# Shaping a minibinder against mycothiol acetyltransferase

The binder covers a largely hydrophobic surface of bacterial mycothiol acetyltransferase, running from a pair of helices to an adjoining patch of strands and loops. It is a helical minibinder of 77 residues.

Target sequence: MAGYTIRLIATHDVAGNQVWIQRAVLRDLPPIARLQRRCFPDGQAYGLVTLLVLYWWPSVEILVARIGERLAGCVVGDVHRSQGRVLNLCVAPEFRRQGIGAALLDAIEQVLPAEQFTLMVEDKNAGAQELYRRFGYLPVSELRHYYGRNRHGILMQKRRSDRTSW

Starting binder: MDEREEFYQLFLKMFESGSVEAFVEFMRDELKDANPFFMANFDPDDYEKKMTKRFSDSETMNEMYEFVSEYFAEELQ

Co-folded model of the target and the binder:
């Protein structure tokens, strides 16, 4: 029963470009690893082997955003103890501020079979926190030094019923 | 031997022998860059069970063999 994946999740019109949100396939993982390094230069990027483990993990979903053939972004989520978790979300620098992060977040919430969602975000990442608040996520605690010395984590949660439907 | 070469050699050994333990352990050790949120609830026994089961599936193994052969770029001739 495990392993079935519907590749196309959603499409969006963004600034005259059609953005495709799809489940990643194995061939996508090397480009995703390169995207990760561009998005997280301070050592938190997922490498190829980590992505391979996540790809094969039964409850993990890896989604990509494409504009044409170009990889614009990636989101990784899973289900743990009946909670959906957004583990990682990144958008290529040249594609930021176009709504791609929102499209990825919406898609991962739709594919994860959960009624409650959680994520962790660095306290200094105001842009990501603003995106998550817009999607109904609320801060519930701060974990000091979660991302390293003086890099604190903000745990945020929402229930699916708080989500705007389309 | 760098991590890419080690990955390739361990995969080939697993693919040829059917014994998955060394490969599964190598991949676990390479989770050093996994984010703390994922790792905070990481259960090594659950990981080993699930990954061993995944690599018992022949379709998964064949897909992986094709990917590894292409991406880890060693001529097989």
């Amino acid at each position: 029963m495990a392993g079935y994946t519907i590749r196309l999740i959603a499409t969006h019109d963004v600034a005259g470009n059609q953005v495709w949100i799809q489940r990643a396939v194995l061939r996508d993982l090397p480009p995703i690893a390169r995207l990760q390094r561009r998005c997280f230069p301070d050592g938190q990027a997922y490498g190829l082997v980590t992505l391979l483990v996540l790809y094969w993990w039964p409850s993990v979903e890896i989604l990509v955003a494409r504009i044409g053939e170009r990889l614009a972004g990636c989101v990784v989520g899973d289900v743990h103890r009946s909670q959906g978790r957004v583990l990682n979300l990144c958008v290529a620098p040249e594609f930021r501020r176009q709504g791609i992060g929102a499209a990825l977040l919406d898609a991962i919430e739709q594919v994860l079979p959960a009624e409650q969602f959680t994520l962790m975000v660095e306290d200094k990442n105001a842009g990501a926190q603003e995106l998550y608040r817009r999607f109904g996520y609320l801060p519930v605690s701060e974990l000091r030094h979660y991302y390293g010395r003086n890099r604190h984590g903000i745990l945020m949660q929402k229930r699916r019923s708080d989500r705007t439907s389309w | 031997m760098d991590e890419r070469e080690e990955f390739y050699q361990l995969f080939l050994k697993m693919f040829e022998s059917g014994s998955v333990e060394a490969f599964v352990e190598f991949m676990r050790d390479e989770l050093k860059d996994a984010n703390p949120f994922f790792m905070a609830n990481f259960d090594p026994d659950d990981y080993e069970k699930k990954m061993t089961k995944r690599f018992s599936d022949s379709e998964t193994m064949n897909e992986m063999y094709e990917f590894v052969s292409e991406y880890f770029a060693e001529e097989l001739q």

Each step changes the template, meaning the best design so far. All structures and binding effects here are computed, not measured.

## M27→Q

Binder M27, in helix 2, rests on target V53. Were it to become glutamine, the predicted result would be a loss of binding. Q27 still reaches V53, and new contacts appear elsewhere, but an amide is probably a poor partner for valine.

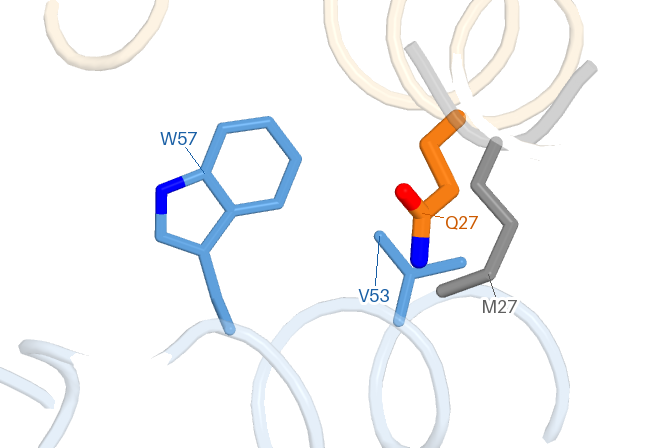
M27→Q near target V53 and W57 (blue), with the old side chain (gray) overlaid on the new (orange). These views use one predicted model apiece and draw its polar contacts as dashes; the description keeps to bonds found in a majority of the models.

## R54→E + E70→Y

Binder R54, in helix 4, lies against target W56 and hydrogen-bonds to its backbone; E70, in helix 5, forms a salt bridge with target R27. The pair makes for a worse predicted binder. E54 only grazes W56 and Y70 finds no lasting partner, so either loss could be responsible.

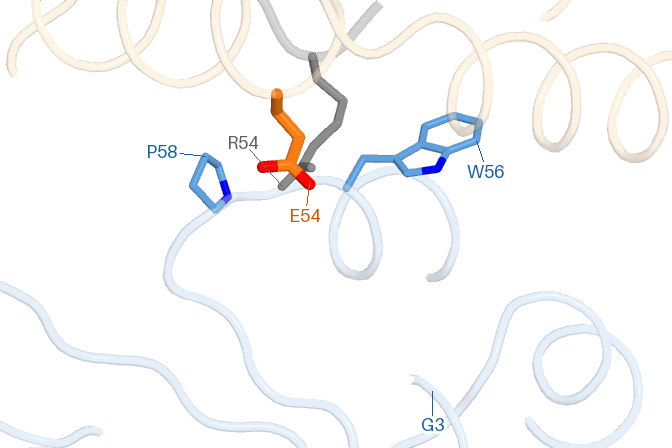
R54→E with target G3, W56 and P58.

## Y71→H

Binder Y71, in helix 5, covers target P30 and L48. The histidine variant is predicted to bind about as well. H71 merely brushes P30, suggesting that this packing contributes little. The template keeps tyrosine.

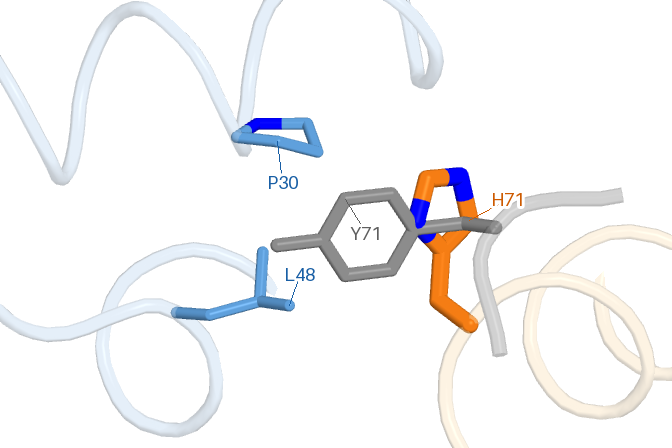
Y71→H with target P30 and L48.

## F55→Y

Binder F55, in helix 4, sits against target W56. Bearing tyrosine here, the binder is expected to bind less strongly. Y55 loses steady contact with the target, and new hydrogen bonds elsewhere do not compensate. The hydroxyl may be hard to accommodate beside the tryptophan.

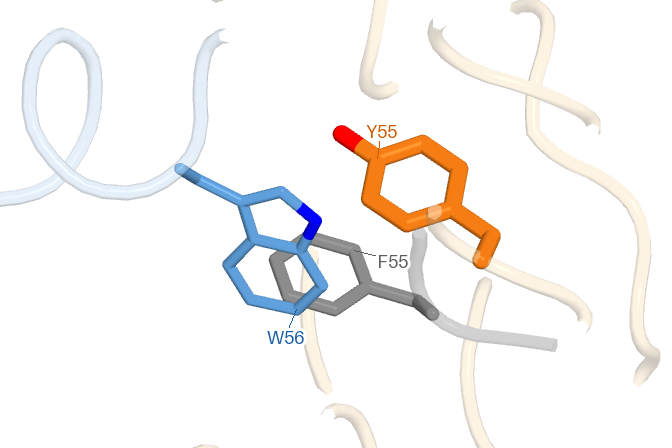
F55→Y with target W56.

## M27→K + Y71→N

Binder M27 meets target V53, while Y71 meets target P30 and L48. Were both changes made, the prediction would be a large loss of binding. No reliable pose emerges. A charge beside V53 is a plausible culprit, given the glutamine result, but the two effects cannot be separated.

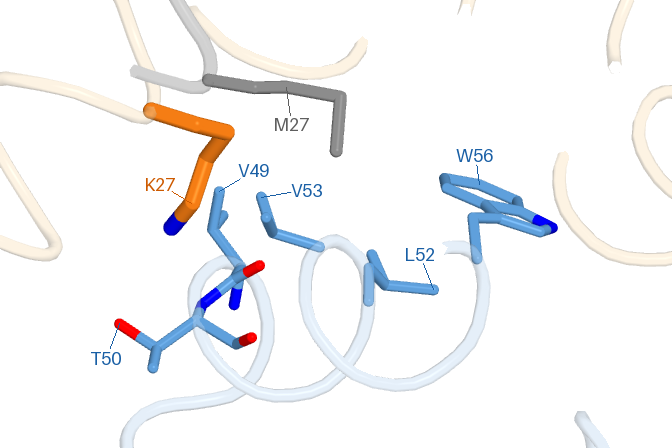
M27→K laid onto the template's pose, with target V49, T50, L52, V53 and W56.

## L31→N

Binder L31, in helix 2, nestles against target T50 and V53. Asparagine makes for a far worse binder in the prediction. The complex can no longer be modelled with confidence, which suggests that this spot depends on a hydrophobic side chain.

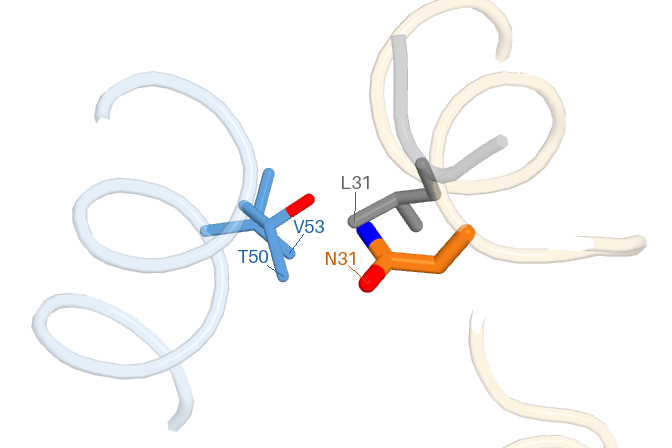
L31→N with target T50 and V53.

## R54→Y

Binder R54 offers target W56 both packing and a backbone hydrogen bond. The tyrosine variant is predicted to bind about equally well. Y54 keeps the packing without the bond, and binder K50 leaves target P58. A broad ring can apparently stand in for arginine, though the template retains R54.

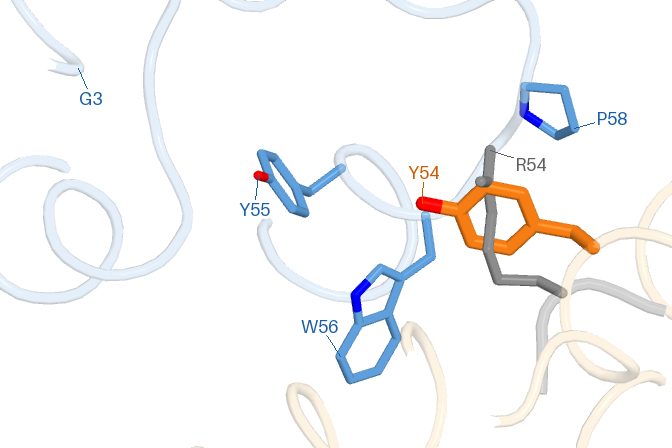
R54→Y with target G3, Y55, W56 and P58.

## A34→S + F37→I

Binder A34, in a loop, skims target Y46 and T50. F37, in helix 3, contacts target R85, T118, L119, M120 and L155, and its backbone hydrogen-bonds to R85 and Y146. Bearing both substitutions, the binder is predicted to bind less strongly.

S34 only skims T50. I37 packs against just M120 and Y146 and keeps only the R85 bond, while binder N35 loses its bond to target L87. The missing ring is the likelier cause, although it is not tested alone.

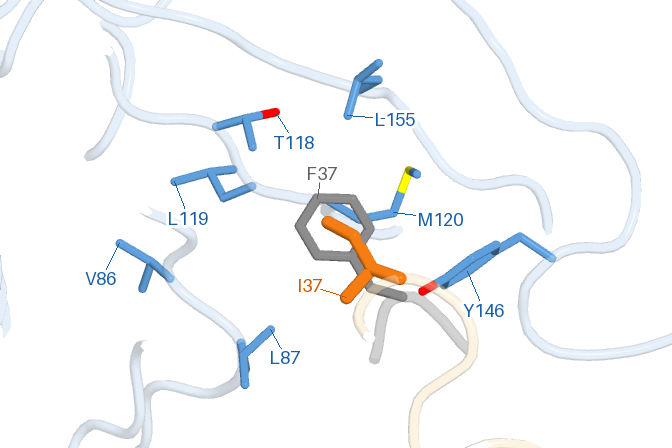
F37→I with target V86, L87, T118, L119, M120, Y146 and L155.

## N41→W + R54→D

Binder N41, in a loop, touches target H80, and R54 engages target W56. Were the binder to take on both changes, predicted binding would fall steeply. With no trustworthy pose, contacts cannot explain this; tryptophan may crowd the loop, or aspartate may be too short to cover W56.

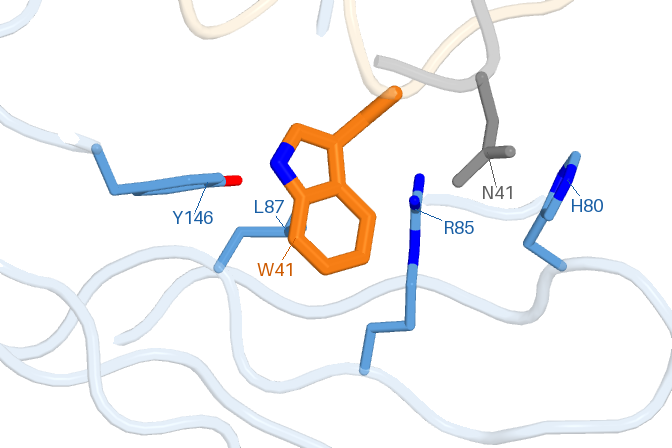
N41→W laid onto the template's pose, with target H80, R85, L87 and Y146.

## K50→M

Binder K50, in helix 4, lies along target W57 and P58. Methionine makes for essentially unchanged predicted binding. M50 keeps both contacts, so lysine's charge seems dispensable. The pose shifts, however: binder E3 gains a salt bridge with target R34, while binder N35 loses its hydrogen bonds to target Y46 and L87. The template keeps lysine.

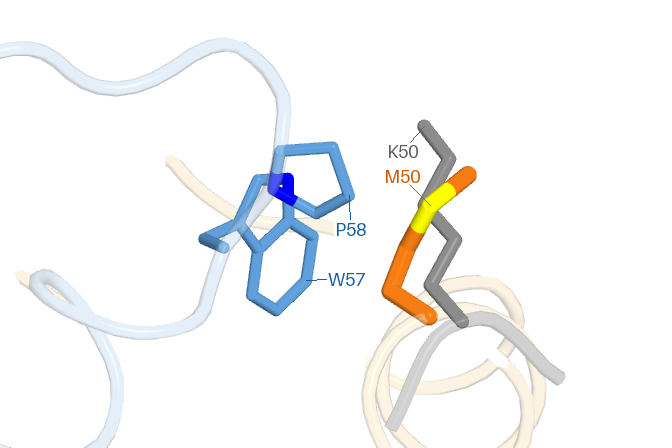
K50→M with target W57 and P58.

## E63→Q + V68→M

In binder helix 5, E63 touches target L26, while V68 has no steady target contact. The double variant is predicted to bind better and becomes the template.

Q63 now rests on target W56, as does binder T60, and binder M64 gains target L52. M68 stays off the interface. Removing a charge may let the helix settle against this hydrophobic face, but an indirect effect of M68 is also possible.

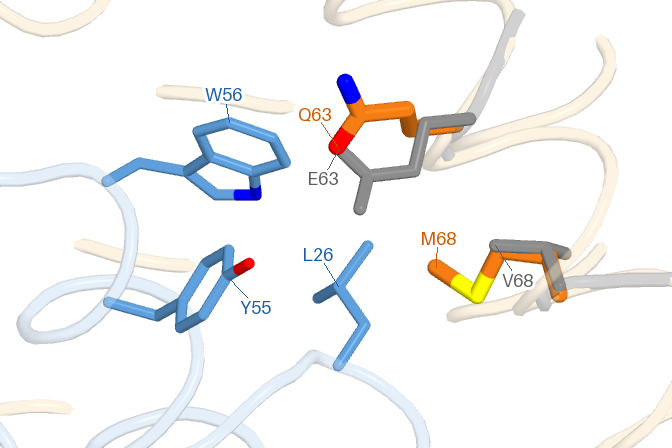
E63→Q + V68→M with target L26, Y55 and W56.

## F42→L + K50→R

Binder F42, in a loop, leans on target W57, and K50 on W57 and P58. Bearing both substitutions, the binder is expected to bind less strongly. L42 and R50 keep the same partners, so the contacts leave the loss unexplained.

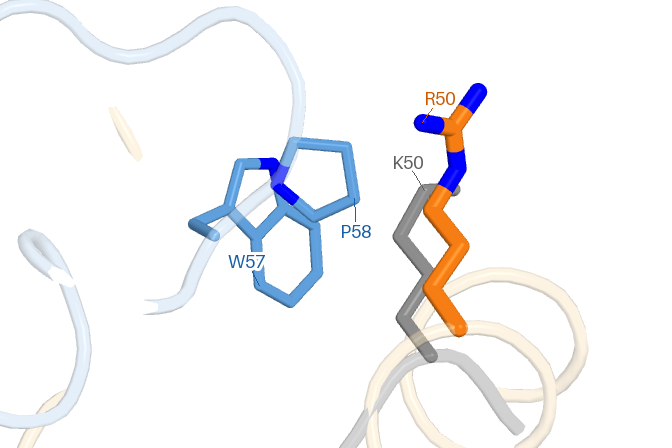
K50→R with target W57 and P58.

## R54→I

Binder R54 still packs against target W56 and bonds to its backbone. Were it to become isoleucine, the computed result would be weaker binding. I54 retains only the packing. Since tyrosine manages without the bond, isoleucine's shorter, branched shape may be the problem.

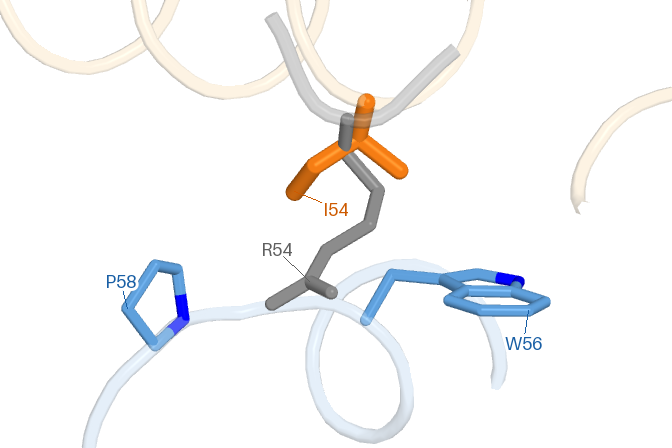
R54→I with target W56 and P58.

## F55→Y on the E63→Q + V68→M template

Binder F55 continues to rest on target W56. In this setting, tyrosine makes for a far worse predicted binder. Y55 again loses steady contact, and helix 2 rearranges its contacts: binder L31 leaves target T50 as binder E30 bonds to it. The repeat strengthens the inference that the hydroxyl does not fit.

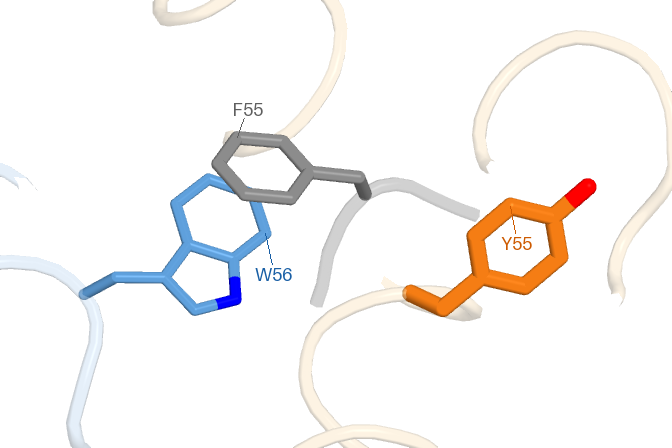
F55→Y with target W56.

## F7→M

Binder F7, in helix 1, packs against target V49 and L52. The methionine variant is predicted to bind better and is carried forward.

M7 contacts target L48 and L52. Binder E3 also reaches L48 and forms a salt bridge with target R37, and binder M51 gains target V53, though a few contacts with target W57 and V53 disappear. A flexible side chain may let helix 1 seat more closely.

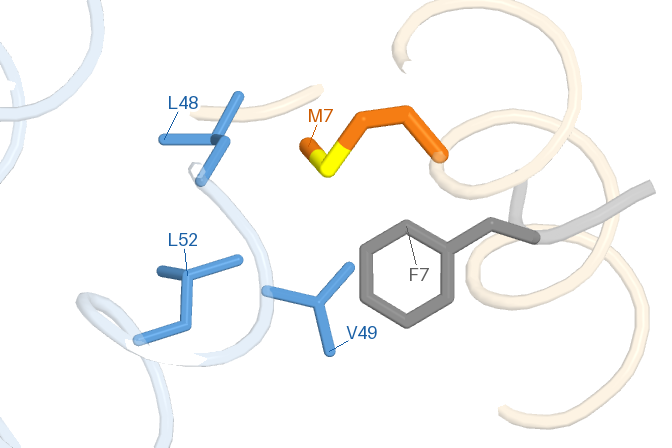
F7→M with target L48, V49 and L52.

## The final design

The best design carries F7→M + E63→Q + V68→M. It is predicted to bind far better than the start, with a confidently modelled interface.

Final sequence: MDEREEMYQLFLKMFESGSVEAFVEFMRDELKDANPFFMANFDPDDYEKKMTKRFSDSETMNQMYEFMSEYFAEELQ

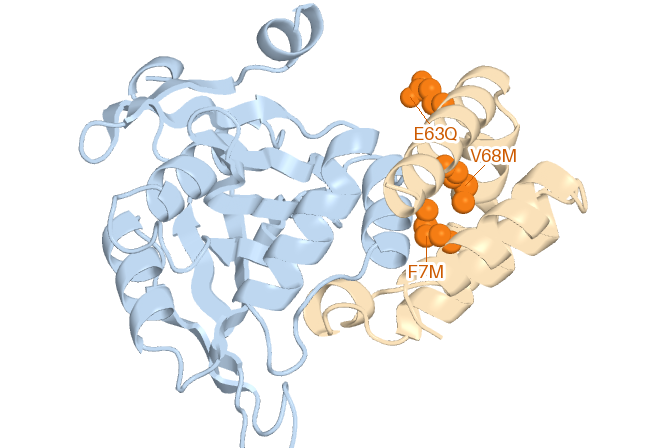
The final complex, target pale blue and binder pale orange, with changed side chains as orange spheres.

## What this target wants

The predictions favor hydrophobic cover for the target's L48–W57 stretch. On the binder, that means flexible methionine at 7, nonpolar M27 and L31 against target V53, and phenylalanine at 55 against target W56. Binder position 54 seems to need a long or broad side chain, arginine or tyrosine, and Q63 is favored in combination with M68.

Across the target's strands, the models support keeping binder F37 and its backbone hydrogen bonds. Binder E3 and E70 supply salt bridges to target R37 and R27, though neither is tested alone. Binder positions 50 and 71 tolerate methionine and histidine, respectively.

The predictions argue against polar side chains at binder 27 and 31, tyrosine at 55 and isoleucine at 54. Acidic residues at 54 are also suspect, though seen only alongside other changes.